The target is the putative phosphatase C-terminal domain of a histone macro H2A1-like protein from Bacillota.

Target sequence: MDYKPSKTTALAFAFALELDVDETKDFIGRAGFALSHSSKFDVIVEYFLVNRNYDVFELNEVLFAFDQPLIGA

Starting minibinder sequence: SKSKKEQFIENFFDFIDAASYYESLKRRSGGGGGSDSTAIRIALAEIKKYLARFIAILIELREEEENENKKKLYSKAISMAEKLLAALNAA

Here is the predicted structure of the unmutated complex.
């Protein structure tokens, strides 16, 4: 049985807590995840973090438009 | 005292560590082992304790939050955590 959260769940917490980019990378890194520039999902998420836009509804609209997994699922 | 953000992060990793230890004990013992059975029961109790604390922290974060979308995220996390705790208690 694996109690670790998914990447999208870990990111949902990061957005809810309004962690900056460095805090978010550290937080999800401790859970075994990373943000990279090779994934559309990661680029979109990092863009929102860099701009301090923590509106998860808006983030999910952009993710949906690019056929990416949604945060909080 | 620590901020709610710091409390959340600490409890989150305490939970992950407790769960990881429990899983390692389960794999090593293969079931029915002597002193490992006691350690497994203790580790399971720790998981339940940290999960209950996690729920409490999430409820406090939601009550302090003004953004409706963030409140929804906290509510979903609370629901998921409560379901997991109930499942652990029923087993």
């Amino acid at each position: 049985m694996d109690y670790k959260p998914s990447k999208t769940t870990a990111l949902a917490f990061a957005f809810a807590l309004e962690l900056d980019v460095d805090e978010t990378k550290d937080f999800i890194g401790r859970a075994g995840f990373a943000l990279s520039h090779s994934s559309k999902f990661d680029v979109i998420v990092e863009y929102f973090l860099v701009n301090r836009n923590y509106d998860v509804f808006e983030l999910n609209e952009v993710l949906f438009a690019f056929d990416q997994p949604l945060i909080g699922a | 005292s620590k901020s709610k953000k710091e409390q959340f992060i600490e409890n989150f990793f305490d939970f992950i560590d407790a769960a990881s230890y429990y899983e390692s004990l389960k794999r090593r013992s293969g079931g029915g082992g002597g002193s490992d059975s006691t350690a497994i029961r203790i580790a399971l109790a720790e998981i339940k304790k940290y999960l209950a604390r996690f729920i409490a922290i999430l409820i406090e974060l939601r009550e302090e939050e003004e953004n409706e979308n963030k409140k929804k995220l906290y509510s979903k996390a609370i629901s998921m955590a409560e379901k997991l705790l109930a499942a652990l208690n029923a087993a």

All structures and outcomes here are computed predictions, and none has been tested by experiment.

The first mutant, F12Q, is predicted to bind worse than the starting design. Phe12, in the binder's first helix, rests against the target's Pro5 and Phe27, whereas with glutamine the model cannot place the binder reliably. A flexible, polar amide is probably a poor substitute for an aromatic ring against these nonpolar side chains.

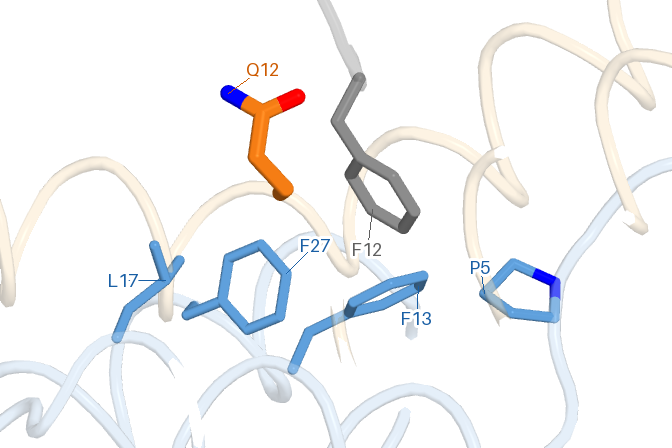
F12Q is laid onto the earlier pose near target Pro5 and Phe27, with the old side chain in gray, the new one in orange and target residues in blue. Throughout, dashed lines are the polar contacts of just the one model drawn; only those that persist from model to model count as bonds in the text.

Together, I16D, E65W and L84F are expected to reduce affinity. Before the substitutions, the binder's Ile16 grazes target Tyr3, Lys4 and Pro5, its loop residue Glu65 brushes target Ala16, and Leu84 in its third helix lies against target Tyr3. Afterwards no dependable complex emerges. Either the new charge or the added bulk could be responsible, and this mutant cannot separate them.

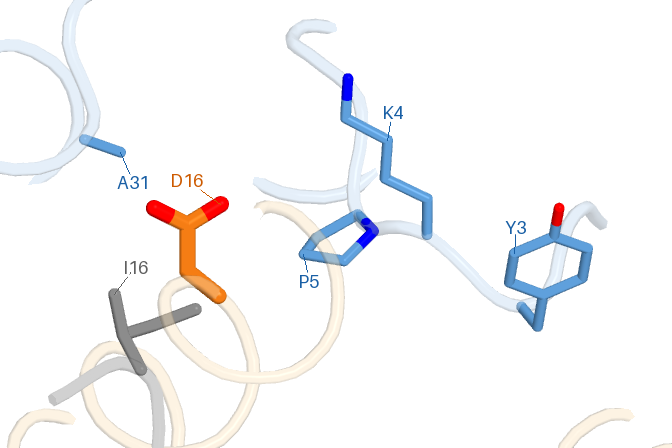
I16D is shown with target Tyr3, Lys4, Pro5 and Ala31.

K70M is inferior by the score. In the binder's third helix, Lys70 leans on target Ala16 and forms a salt bridge with target Glu18. The methionine mutant's placement is uncertain. It seems to give up the charge pair without offering enough nonpolar contact in return.

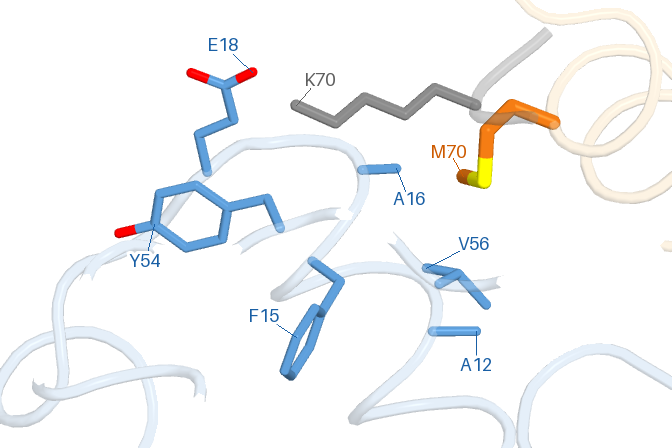
K70M is shown with target Phe15, Ala16, Glu18 and Val56.

F12L is predicted to diminish binding. Leucine keeps the binder's position 12 hydrophobic, yet the arrangement in which phenylalanine meets target Pro5 and Phe27 gives way to an unresolved pose. Taken with the glutamine result, this suggests that the site needs the reach or flat face of a ring.

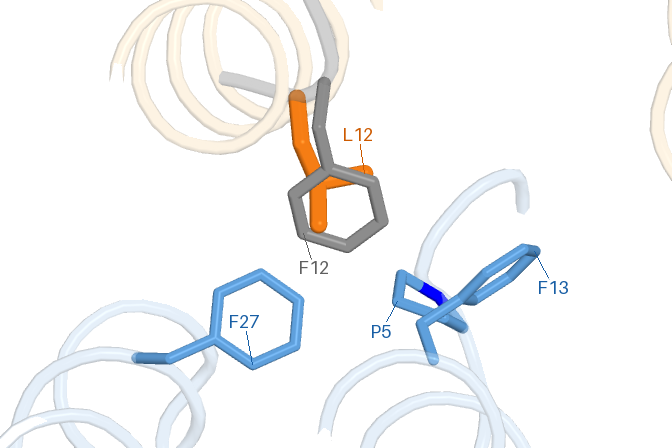
F12L is shown with target Pro5, Phe13 and Phe27.

With K70F, the design is expected to be a stronger binder, and it replaces the starting sequence as the incumbent. The salt bridge to target Glu18 disappears, but the ring keeps the contact with target Ala16 and adds target Phe15 and Val56. The binder's Tyr74 also picks up target Phe13. A broad, rigid ring apparently covers this hydrophobic patch well enough to repay the lost charge pair, where methionine does not.

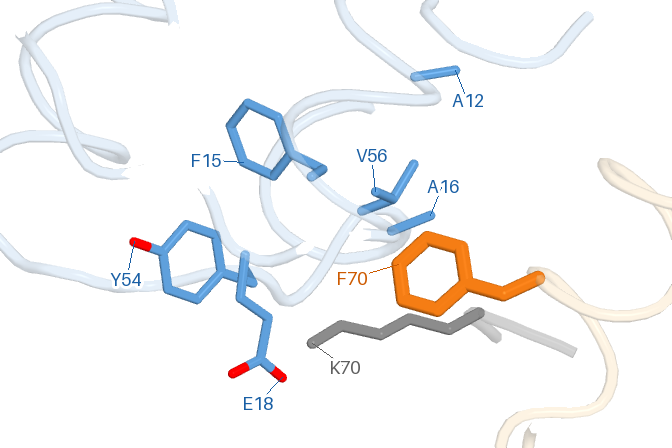
K70F is shown with target Phe15, Ala16, Glu18 and Val56.

F8K is predicted to bind far worse than the incumbent. Phe8, in the binder's first helix, nestles among the target's Phe13, Leu17 and Phe27, and lysine leaves the model without a credible binding mode. Burying a charge among such residues would strip away its water with nothing to compensate, which likely explains the size of the drop.

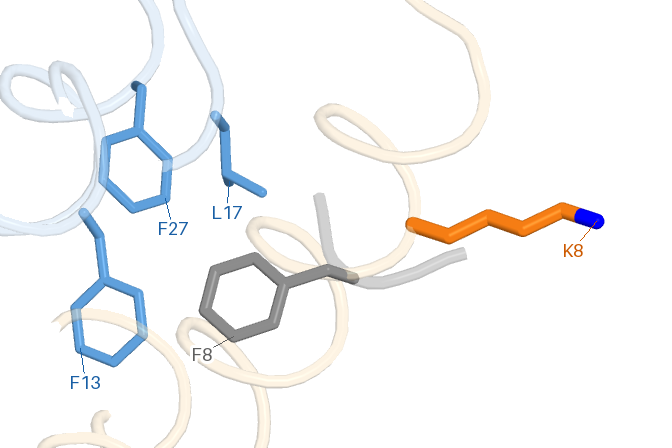
F8K is laid onto the earlier pose beside target Phe13, Leu17 and Phe27.

The F70I substitution is expected to reduce affinity. Of the three target residues that phenylalanine touches, Phe15, Ala16 and Val56, isoleucine retains only Ala16. The binder's Leu73 and Tyr74 also lose their hold on target Phe13. The shorter, branched side chain appears unable to span the patch, so hydrophobicity alone seems insufficient here too.

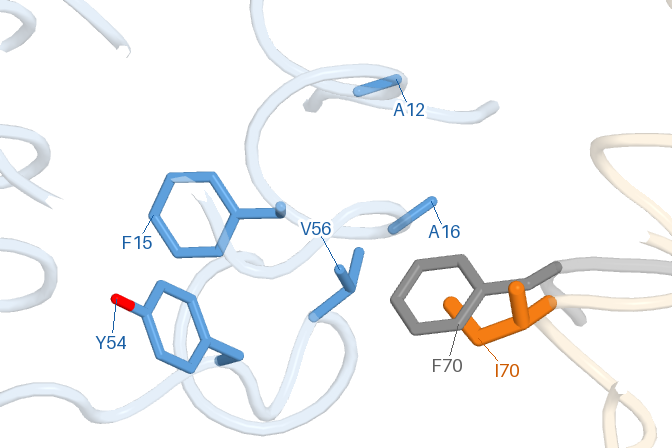
F70I is shown with target Phe15, Ala16 and Val56.

By the score, F8E is far inferior. Glutamate removes the ring that sits against target Phe13, Leu17 and Phe27, and the pose becomes unreliable. Since both charges fare badly at the binder's position 8, the trouble is probably the exchange of a large nonpolar group for a charged one, whatever its sign.

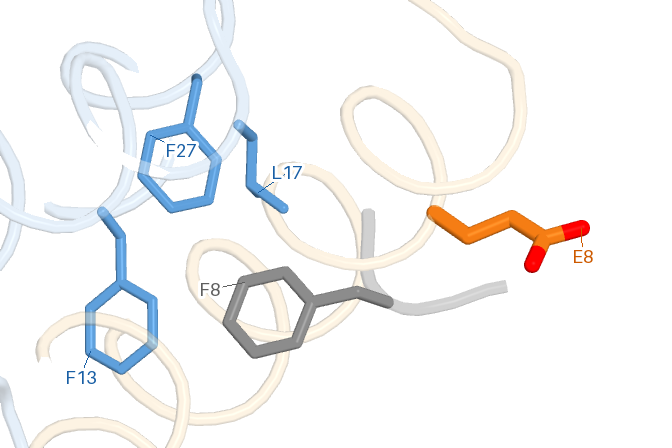
F8E is laid onto the earlier pose beside target Phe13, Leu17 and Phe27.

S20N is predicted to boost binding, so the incumbent now carries both K70F and S20N. Serine at this position in the binder's first helix only skims target Tyr3, and asparagine does the same. Its longer amide offers more ways to hydrogen bond, but the contacts seen for this mutant do not explain the gain.

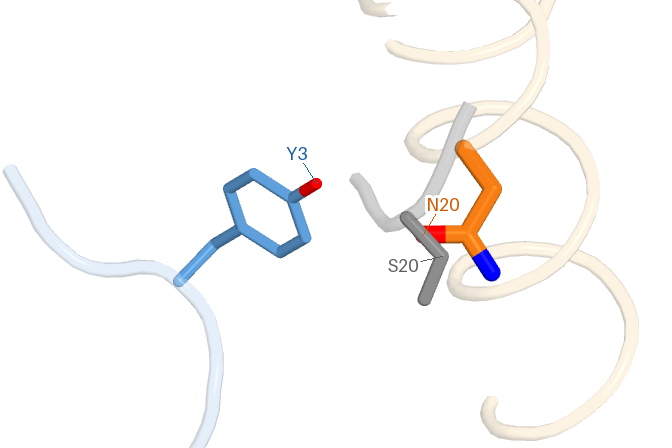
S20N is shown with target Tyr3.

K76I is expected to make a much weaker binder. Although Lys76 in the third helix donates a hydrogen bond to the backbone of target Gly72 in the starting design, it has no lasting target contact in the incumbent, and neither does isoleucine. Elsewhere, the binder's Ile9 loses target Leu19, which hardly accounts for so large a drop. One possibility is that a β-branched, nonpolar residue suits this stretch of helix poorly.

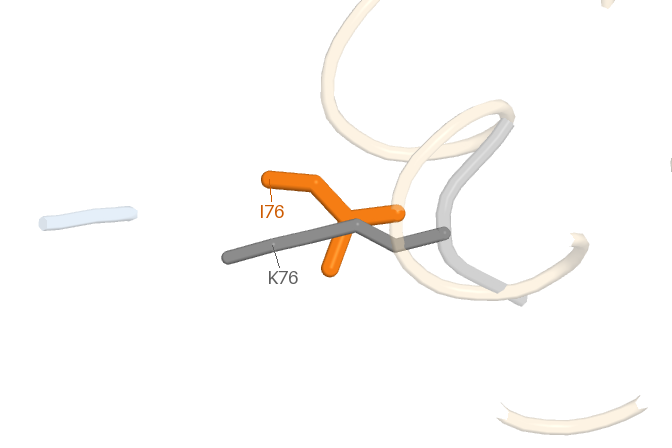
K76I is shown with no target residue close enough to draw.

For A81Q, the prediction is diminished binding. Neither side chain at this third-helix position touches the target consistently, but other contacts shift. The binder's Phe13 gains target Ala31, while its Lys5, Leu58 and Tyr74 lose target Leu17, Phe13 and Ala16, respectively. The larger glutamine may disturb how the binder's helices fit together and so alter the face they present.

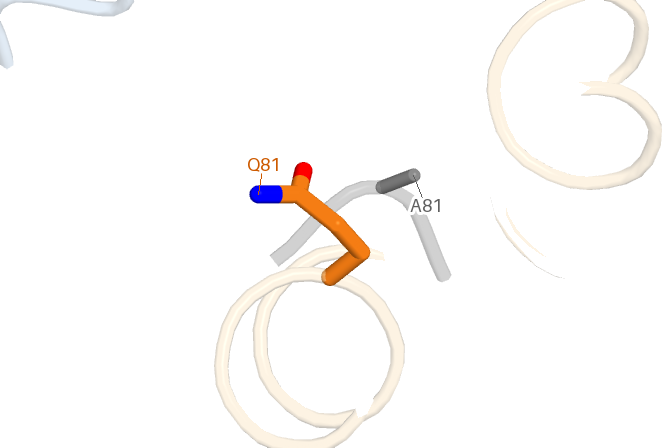
A81Q is shown with no target residue near enough to appear.

The combination of F13W, E23M and L84V is predicted to bind far worse. In the incumbent, the binder's Phe13 lies across target Asp26, Phe27 and Arg30, its Glu23 touches target Tyr3, and its Leu84 touches target Met1. The mutant has no trustworthy pose. Tryptophan might crowd its site, or valine might fall short of the target, but no single substitution can be blamed.

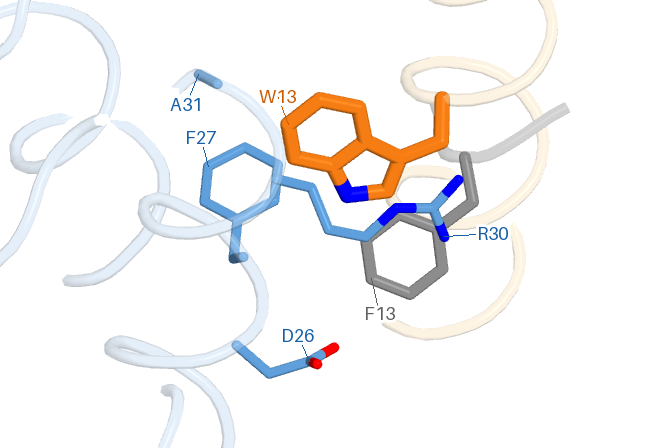
F13W is shown with target Asp26, Phe27, Arg30 and Ala31.

L73H is expected to reduce affinity sharply. Leu73, in the binder's third helix, fits against target Ala12 and Phe13, and with histidine the model no longer settles on a complex. The polar imidazole probably finds few hydrogen-bonding partners on this nonpolar surface, and its shape is also unlike that of leucine.

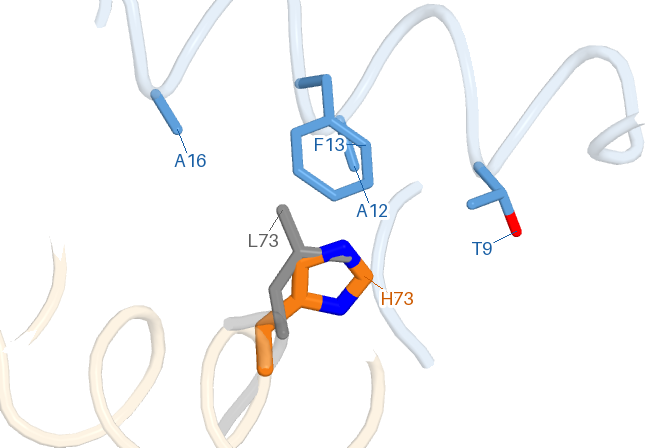
L73H is laid onto the earlier pose near target Thr9, Ala12, Phe13 and Ala16.

K71R leaves predicted binding about the same, and the incumbent stays. Neither lysine nor arginine at this third-helix position holds a steady contact with the target, and the positive charge is preserved. The binder's Ile9 again loses target Leu19, which suggests that this contact counts for little by itself.

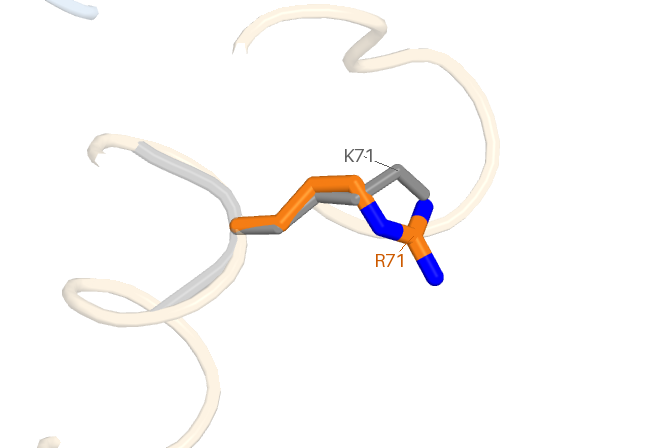
K71R is shown with no target residue within drawing range.

Made together, F12Y, F15Y and M80Q are predicted to boost binding greatly, and all three pass into the incumbent. The binder's Tyr12 keeps the phenylalanine's contact with target Phe27 and adds a hydrogen bond to that residue's backbone. Its Tyr15, also in the first helix, likewise stays against target Tyr3 and bonds to the backbone there. Position 80, in the third helix, makes no stable target contact as either methionine or glutamine.

Around these sites, the binder's Ile16 gains target Ala31 and its Ile47 gains target Tyr3, while its Ile9 loses target Leu19 and Phe27 and its Ala19 loses target Tyr3. Keeping each ring while adding a hydroxyl is a plausible source of the gain, and it fits the earlier results with glutamine and leucine at position 12. Still, none of the three substitutions is tested alone, so the credit belongs to the set.

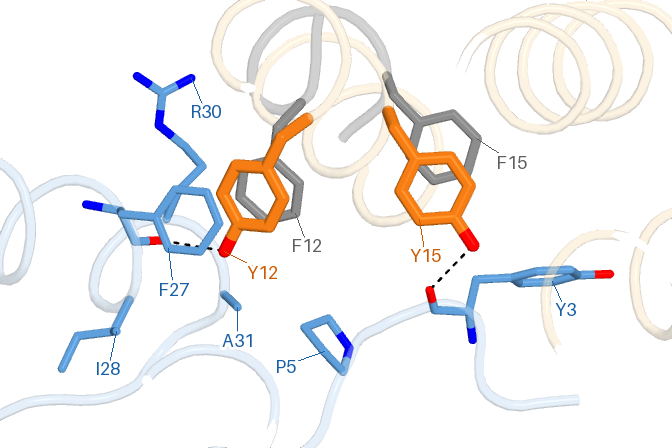
F12Y and F15Y are shown with target Tyr3, Pro5, Phe27 and Ala31.

A mutant combining Y22L, F70Y and L88N is inferior by the score. The binder's Leu22 touches target Tyr3 as tyrosine did, while Asn88 only grazes that residue where leucine sat against it. Tyr70 preserves the contacts with target Phe15, Ala16 and Val56 and adds a hydrogen bond to the backbone of target Tyr54. The binder's Ile16 also gains target Pro5, and its Glu23 forms a salt bridge with target Lys4. Poorer coverage of target Tyr3 may outweigh these additions, though the effect of each substitution remains unknown.

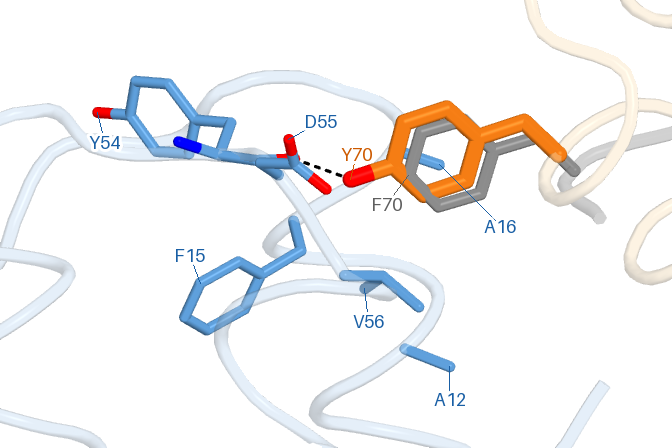
F70Y is shown with target Phe15, Ala16, Tyr54 and Val56.

A77L is expected to give a far weaker binder. Both alanine and leucine at this third-helix position touch target Phe13, but with leucine the binder's Leu73 and Tyr74 lose that same ring. The binder's own Phe13 also loses target Asp26. The extra bulk likely props the two surfaces apart at a spot where a methyl group allows a close fit.

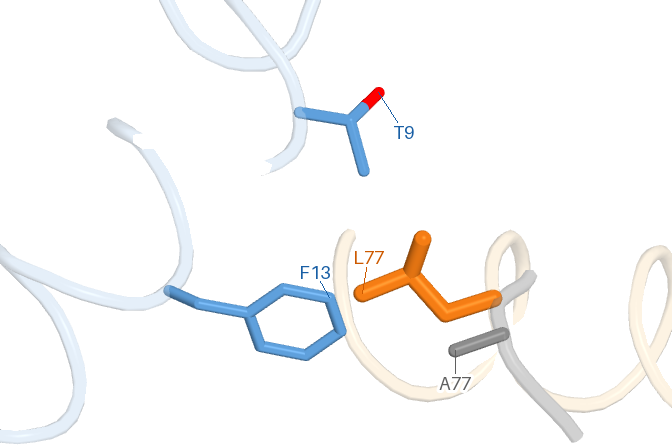
A77L is shown with target Thr9 and Phe13.

The best design overall carries F12Y, F15Y, S20N, K70F and M80Q. It is predicted to bind far better than the starting design, and its interface is modelled with confidence.

Final sequence: SKSKKEQFIENYFDYIDAANYYESLKRRSGGGGGSDSTAIRIALAEIKKYLARFIAILIELREEEENENFKKLYSKAISQAEKLLAALNAA

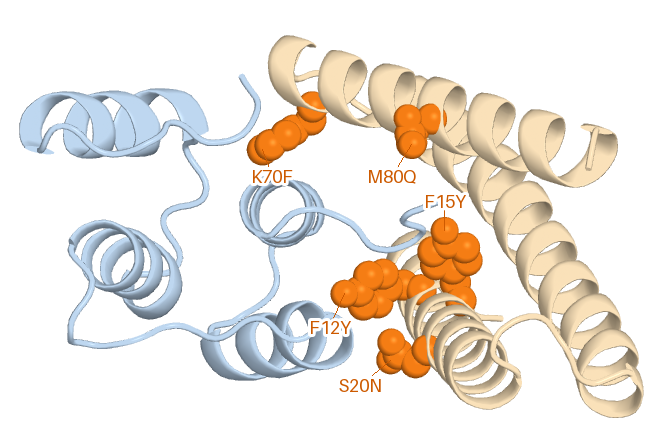
The whole final complex is shown with the target in pale blue, the binder in pale orange and the side chains that differ from the start as orange spheres.

For this target, the predictions favor a binder that covers the hydrophobic surface around target Phe13, Leu17 and Phe27 with closely fitted side chains. On the binder's first helix, that means phenylalanine at position 8 and an aromatic ring at 12, with the binder's Phe13 lying across target Asp26, Phe27 and Arg30. On the third helix, they favor phenylalanine at 70 to span target Phe15, Ala16 and Val56, leucine at 73 and a small residue at 77. The binder's Leu58 and Tyr74 add further cover for target Phe13.

The other main anchor is target Tyr3, surrounded in the final model by the binder's Tyr15, Tyr22, Ile47, Leu84 and Leu88. Polar groups seem most useful when they accompany such packing, as with the backbone hydrogen bonds of the binder's Tyr12 and Tyr15, or sit at its edge. There, in the final model, the binder's Asn20 bonds to target Lys4, its Asp17 pairs with target Arg30 and its Lys5 pairs with target Glu23.

The predictions disfavor a charge at binder position 8, histidine at 73, loss of the ring at 12 or 70, and extra bulk at 77. They also argue for care at 76 and 81, where a substitution can lower predicted binding without making any steady contact with the target.